The target was a DUF465 domain-containing protein from Acidithiobacillaceae.

Target sequence: MQTEHQDLKKEFPQLAARMDVLQQSNAHFAKAFDEFNALTAEIEHIERNDAATGESVLEQMKKRRLALKDEIYQIASA

Starting nanobody: DVQLVESGGGLVQPGGSLRLSCAASGFILIYKIRSWFRQAPGKEREFIGAINWRDGTTYYAVSEKGRFTISRDNSKNTLYLQMNSLRPEDTAVYYCAAGVNPNRAPDVGQIHYWGQGTLVTVSS

This is the structural model for those sequences.
């Protein structure tokens, strides 16, 4: 199933243009956005490839991704 | 957290060689773009080159052409910079850097973590 990929601009289309601007103008936002995408890619890689990553490590990655998502939303919706 | 520790800097004569190391530790799994920068006195920090840790692809700034080689040791989570044919203008503090964006050679604004730097002095 490929529907589990998280894409912030697709999930929040009303904020997509604002996110585009912030990625160029706010270094903190840009770093958070890039880190969210990197976490998403690595989580998907681990889940698809039967990597010997411990359940605790994967859970920490998902928690961090969620925290970044919340932060990105807060900044973009302000 | 991520820590990057450079080593291998020092004094070398023109024409000489040095190999710099950067050991990474901490939560580094997503920081797949590892790179070298340098900063000469009175100048801005400049990009030297990078490696994509997932596939080993390297990228180099045009200005360093052929004298510097980036490599890695996955088992030690260590990035290397081999510098040959050194010149006085290579005198700088050399920084290891880590980021997440694989698309292009990174600039300073795209770096998530920096090392402390290691001084390289090229002087006769």

All structures, and every judgment that a mutation strengthened, weakened or preserved binding, were computed rather than measured.

## Mutant 1

Leu29Tyr+Val100Met+Asn101Lys altered CDR1 and CDR3 of the starting nanobody, the first reference, which could not be placed reliably on the target. Following these mutations, the target was predicted to be bound about as well as before. Tyr29 lay against target Val57 and Met61, Met100 met target Asp34 and Glu35, and Lys101 grazed Asp34. These contacts brought no net advantage, so the reference stayed.

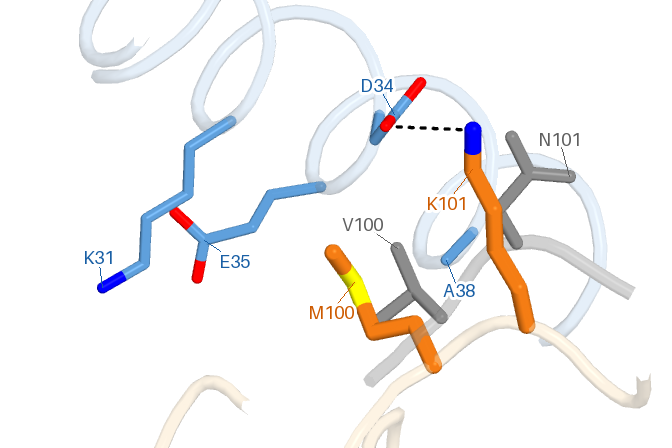
Val100Met+Asn101Lys near target Lys31, Asp34, Glu35 and Ala38, with old side chains gray, new ones orange and target residues blue. These views use one predicted model apiece and draw its polar contacts as dashes; the description keeps to bonds found in a majority of the models.

## Mutant 2

Ile111Val shortened a CDR3 side chain whose contacts were unknown. The computed verdict was greatly improved binding, and this mutant became the reference. The nanobody now had a defined pose, with a backbone hydrogen bond from Val111 to target Lys31. Isoleucine has the same backbone, so that bond alone did not explain the gain; perhaps the smaller side chain let the loop settle.

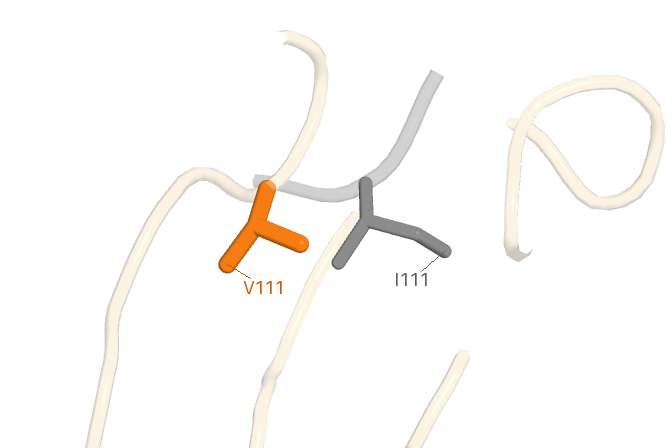
Ile111Val, with no target residue near enough to show.

## Mutant 3

His112Tyr replaced a CDR3 histidine that rested against target Lys31 and Glu35. In the model, it looked like a far worse binder than the reference. No dependable pose remained, suggesting that this spot suited the particular size and polarity of histidine.

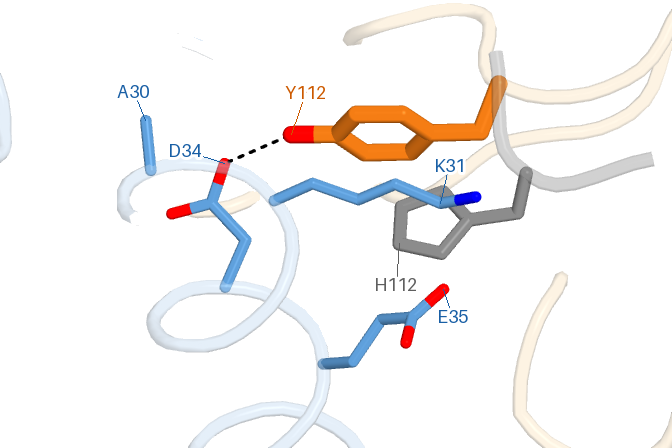
His112Tyr with target Ala30, Lys31, Asp34 and Glu35.

## Mutant 4

Leu29Tyr, now alone, changed a CDR1 leucine touching target Glu42 and Met61. The mutant was predicted to bind more strongly and became the reference. Tyr29 covered target Val57 and Met61, a hydrophobic patch that probably suited a broad ring. Target Arg64 also gained a salt bridge to binder Asp1 and contact with binder Phe27, while binder Gln110 lost its hydrogen bond to the backbone of target Ala27.

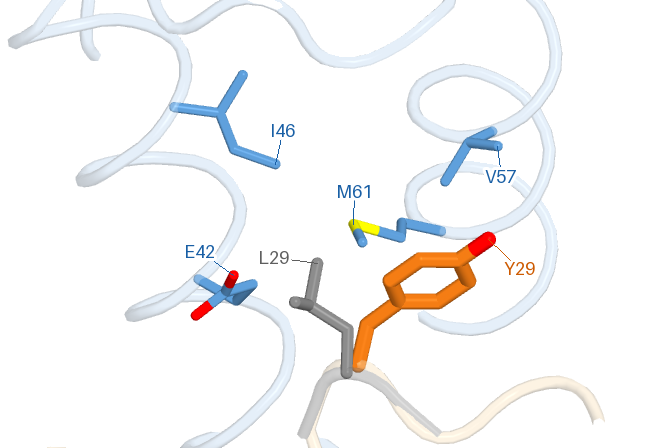
Leu29Tyr with target Glu42, Ile46, Val57 and Met61.

## Mutant 5

Val100Tyr+Gly109Tyr+Val111Glu reworked CDR3. Val100 had contacted target Asp34 and Ala38, Gly109 had skimmed target Ala27 and Lys31, and Val111 had made its backbone bond to Lys31. After these mutations, the target was expected to be bound far more weakly. The pose became uncertain, possibly through crowding or the added charge, but no single mutation could be blamed.

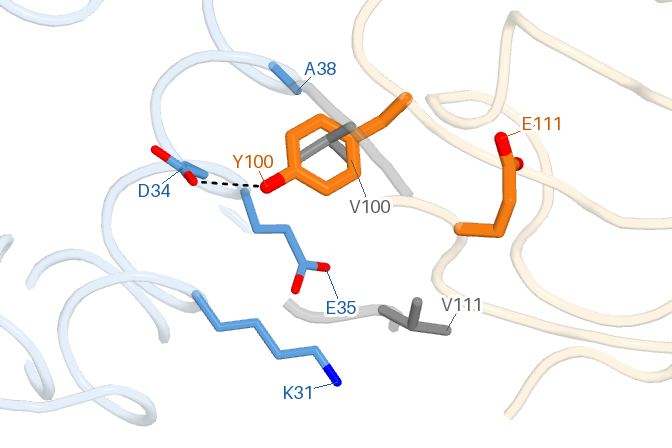
Val100Tyr+Val111Glu with target Lys31, Asp34, Glu35 and Ala38.

## Mutant 6

Gly109Asp added an acidic side chain where CDR3 only brushed target Ala27 and Lys31. The predicted verdict was improved binding, making this the reference. Asp109 settled against Ala27, although binder Asp1 lost its salt bridge to target Arg64. A short, negative side chain may have suited the surroundings of the positive Lys31, though no salt bridge formed between them.

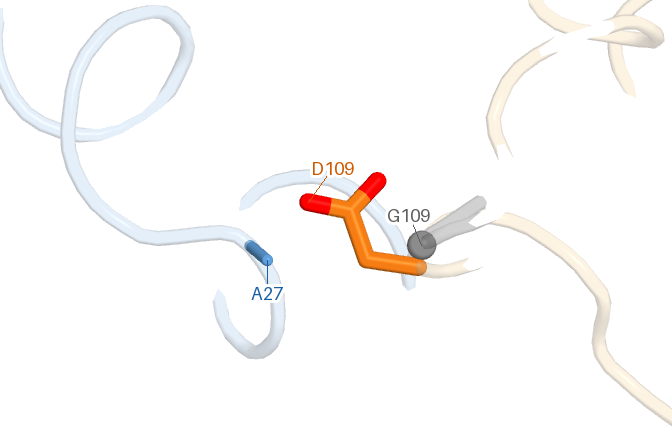
Gly109Asp beside target Ala27.

## Mutant 7

Arg54Ala removed a CDR2 arginine that formed a salt bridge with target Glu42. The modelled mutant looked neither better nor worse than the reference and was not kept. Ala54 made no lasting contact, but binder Lys32 now paired with Glu42, plausibly substituting one positive charge for another.

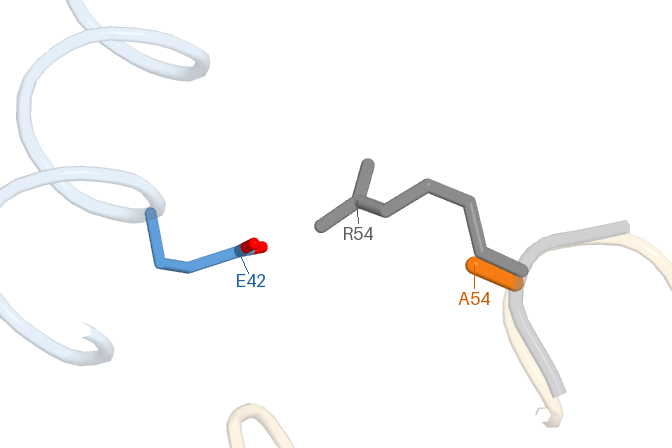
Arg54Ala beside target Glu42.

## Mutant 8

Phe27Leu+Ile30Arg+His112Asn changed two loops. In CDR1, Phe27 had lain against target Gln60 and Met61, and Ile30 against target Glu35, Ala38, Leu39 and Glu42; in CDR3, His112 had touched target Lys31. By prediction, the mutant bound far less strongly. It had no reliable placement, perhaps because several packing sites were disturbed together.

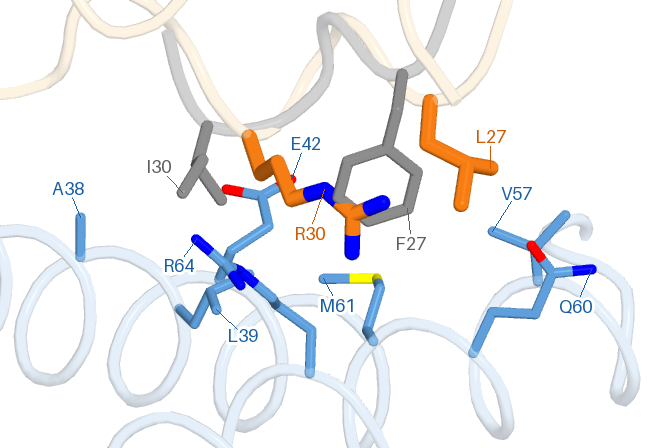
Phe27Leu+Ile30Arg with target Ala38, Leu39, Glu42, Gln60 and Met61.

## Mutant 9

Ile30Leu+Tyr31Arg+Lys32Tyr altered consecutive CDR1 residues. Ile30 had sat on the target helix around Ala38, Tyr31 had hydrogen-bonded to target Glu35 and Arg64, and Lys32 had just reached target Glu42. Following these mutations, the target was predicted to be bound much worse than by the reference. With no trustworthy pose, the effects of new branching, a moved ring and a moved charge could not be separated.

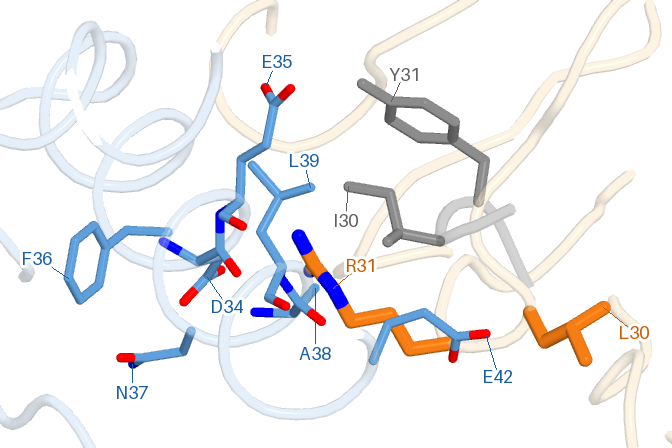
Ile30Leu+Tyr31Arg laid onto the reference pose, near target Glu35, Ala38, Leu39 and Glu42.

## Mutant 10

Gln110Ile replaced a CDR3 glutamine in glancing contact with target Ala27, Ala30, Lys31 and Asp34. The computed verdict was essentially unchanged binding, and the reference stood. Ile110 leaned on target Lys31 and binder His112 hydrogen-bonded to that lysine's backbone, but binder Asp109 left Ala27. The gains and the loss may have cancelled.

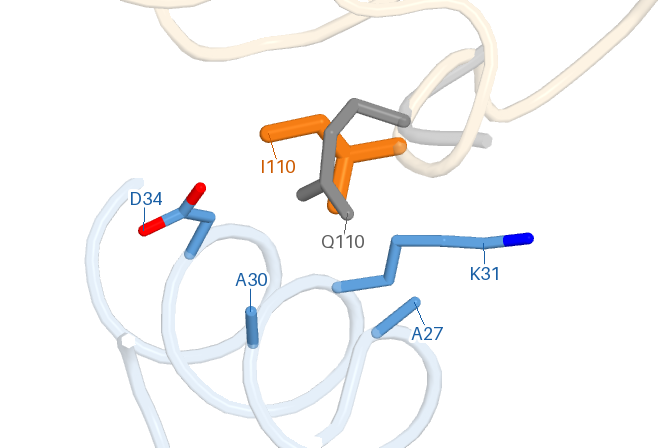
Gln110Ile with target Ala27, Ala30, Lys31 and Asp34.

## Mutant 11

Tyr29Leu+Tyr31Ile+His112Met removed the rings that met target Val57 and Met61, Glu35 and Arg64, and Lys31, respectively. The result looked like a much poorer binder in the prediction. Its position on the target was unresolved. Undoing the favorable Leu29Tyr probably contributed, though the other mutations may have mattered too.

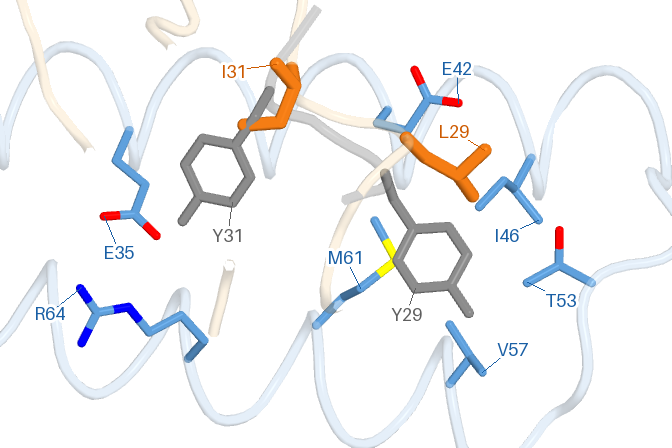
Tyr29Leu+Tyr31Ile with target Glu35, Glu42, Val57, Met61 and Arg64.

## Mutant 12

Tyr31Asn changed only the CDR1 tyrosine that bridged target Glu35 and Arg64. This mutant was expected to bind far less strongly than the reference. No clear pose emerged. Asparagine can also form hydrogen bonds, so the missing feature was plausibly the ring's bulk and reach.

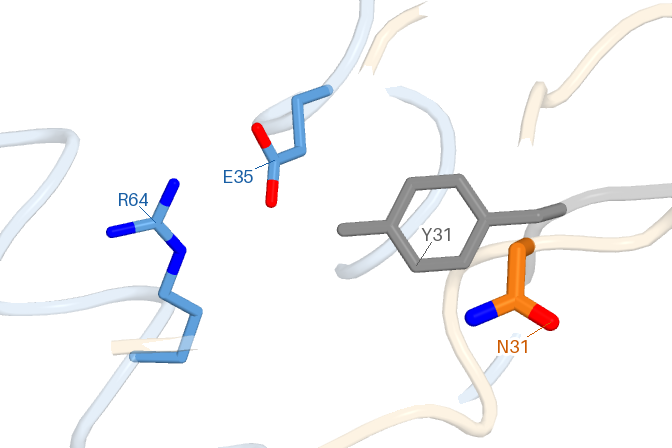
Tyr31Asn with target Glu35 and Arg64.

## Mutant 13

Tyr29Leu+Lys32Asn+Gln110Ala replaced the tyrosine on target Val57 and Met61, plus two residues with faint contacts, at target Glu42 and around target Lys31. With these mutations, the target was predicted to be bound less well. Leu29 returned to Glu42 and Met61, Asn32 had no stable partner, Ala110 grazed Lys31, and binder Ile30 lost contact with target Glu35. Given mutant 4, losing the Tyr29 ring was a likely cause.

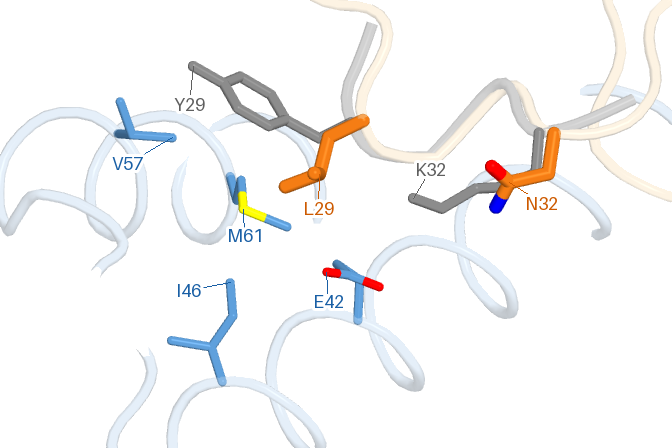
Tyr29Leu+Lys32Asn with target Glu42, Ile46, Val57 and Met61.

## Mutant 14

Tyr31Lys put a positive charge where the binder's tyrosine had hydrogen-bonded to target Glu35 and Arg64. The modelled verdict was sharply reduced binding. The nanobody could no longer be positioned with confidence. Lysine might attract Glu35, but it could also repel Arg64, and it offered no flat packing surface.

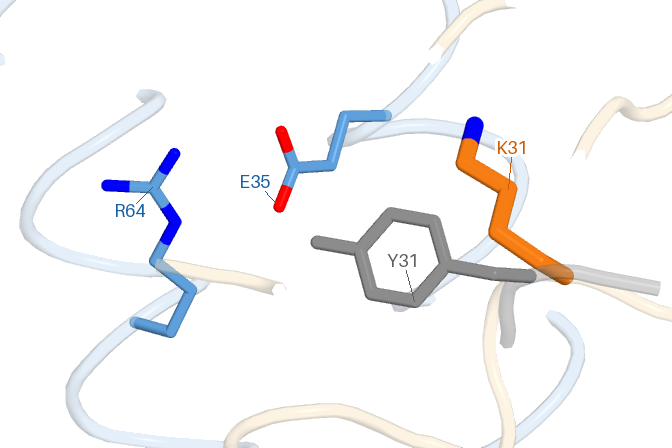
Tyr31Lys with target Glu35 and Arg64.

## Mutant 15

Asp109Tyr exchanged the CDR3 aspartate resting on target Ala27 for an aromatic residue. Computationally, it looked like a far worse binder than the reference. Tyr109 found no consistent partner, and binder Asn101 lost both its hydrogen bond and its packing with target Asp34, although binder His112 gained a hydrogen bond to target Glu35. The bulky ring may have shifted the loop.

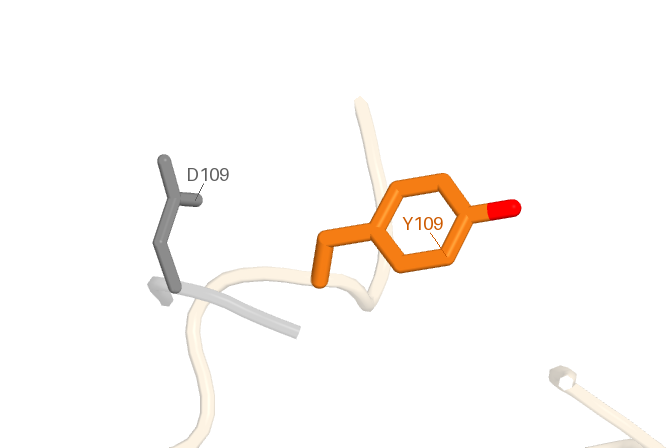
Asp109Tyr, with the reference laid onto the mutant's pose and no target residue near enough to show.

## Mutant 16

Tyr31Arg, now alone, replaced the binder's link to target Glu35 and Arg64 with a long, positive side chain. The mutant was predicted to bind far more weakly. Again the pose was undefined. Together with asparagine and lysine, this suggested that hydrogen-bonding groups could not stand in for the aromatic ring.

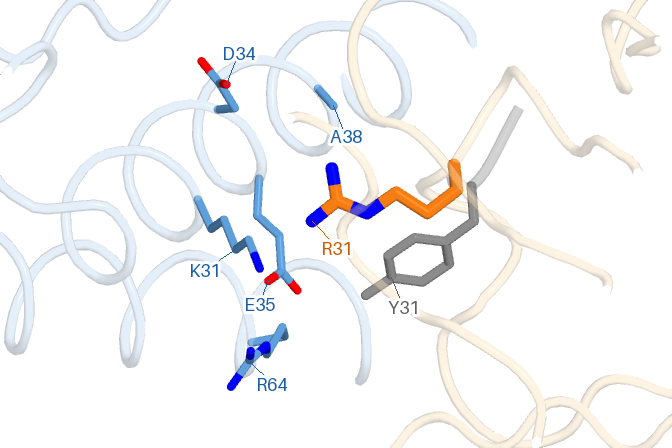
Tyr31Arg with target Lys31, Asp34, Glu35, Ala38 and Arg64.

## Mutant 17

Ile30His+Tyr31Phe+Gln110Ala changed the isoleucine on target Glu35, Ala38, Leu39 and Glu42, the tyrosine bonded to target Glu35 and Arg64, and the glutamine loosely placed near target Lys31. Following these mutations, the target was predicted to be bound better, and this mutant became the reference.

His30 kept the isoleucine's contacts and added a hydrogen bond to Glu35, Phe31 lay against Glu35, and Ala110 brushed Lys31. Binder Lys32 gained a salt bridge to target Glu42, while binder Asp109 left target Ala27. No mutation could be credited alone, but the tyrosine's hydroxyl appeared dispensable here, perhaps because the ring remained and His30 bonded to Glu35 instead.

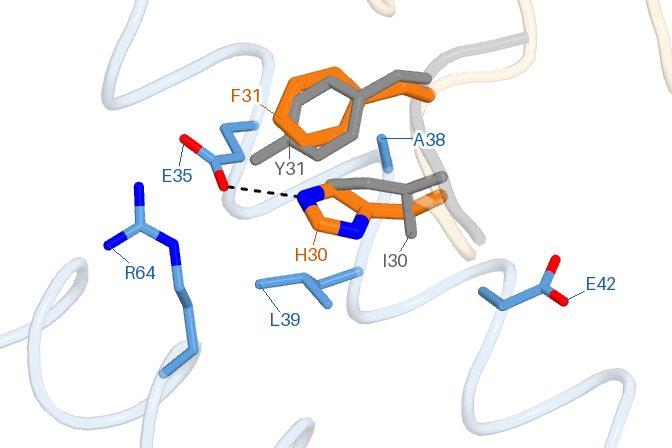
Ile30His+Tyr31Phe with target Glu35, Ala38, Leu39, Glu42 and Arg64.

## The resulting design

Mutant 17 was the best overall, with far better predicted binding than the start and a confidently modelled interface. It carried Leu29Tyr+Ile30His+Tyr31Phe+Gly109Asp+Gln110Ala+Ile111Val.

Final sequence: DVQLVESGGGLVQPGGSLRLSCAASGFIYHFKIRSWFRQAPGKEREFIGAINWRDGTTYYAVSEKGRFTISRDNSKNTLYLQMNSLRPEDTAVYYCAAGVNPNRAPDVDAVHYWGQGTLVTVSS

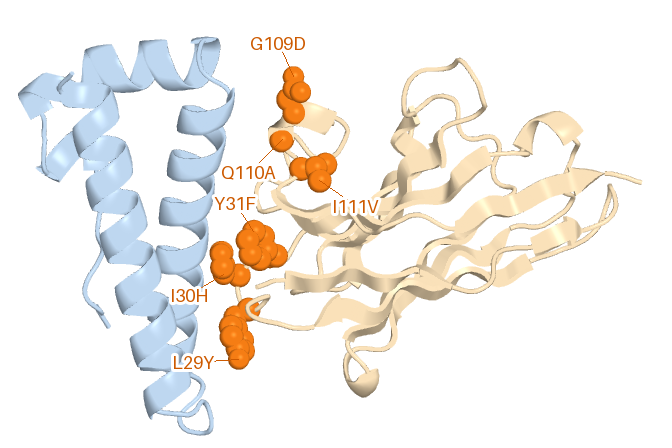
The final complex, with the target pale blue, the binder pale orange and side chains that differ from the start as orange spheres.

## What the predictions favored

Against this helical surface, the predictions favored a ring-rich CDR1: Phe27 on target Gln60, Met61 and Arg64, Tyr29 on target Val57 and Met61, and His30 and Phe31 at target Glu35. Target Glu42 took positive partners, binder Lys32 and Arg54, although the arginine could be spared.

In CDR3, they favored valine over isoleucine at 111, aspartate over glycine or tyrosine at 109, and histidine at 112 against target Lys31 and Glu35. Binder Val100 and Asn101 held the area around target Asp34, while position 110 appeared tolerant. The clearest things to avoid in the binder were tyrosine at 109 or 112, and asparagine or a positive side chain in place of the aromatic ring at 31.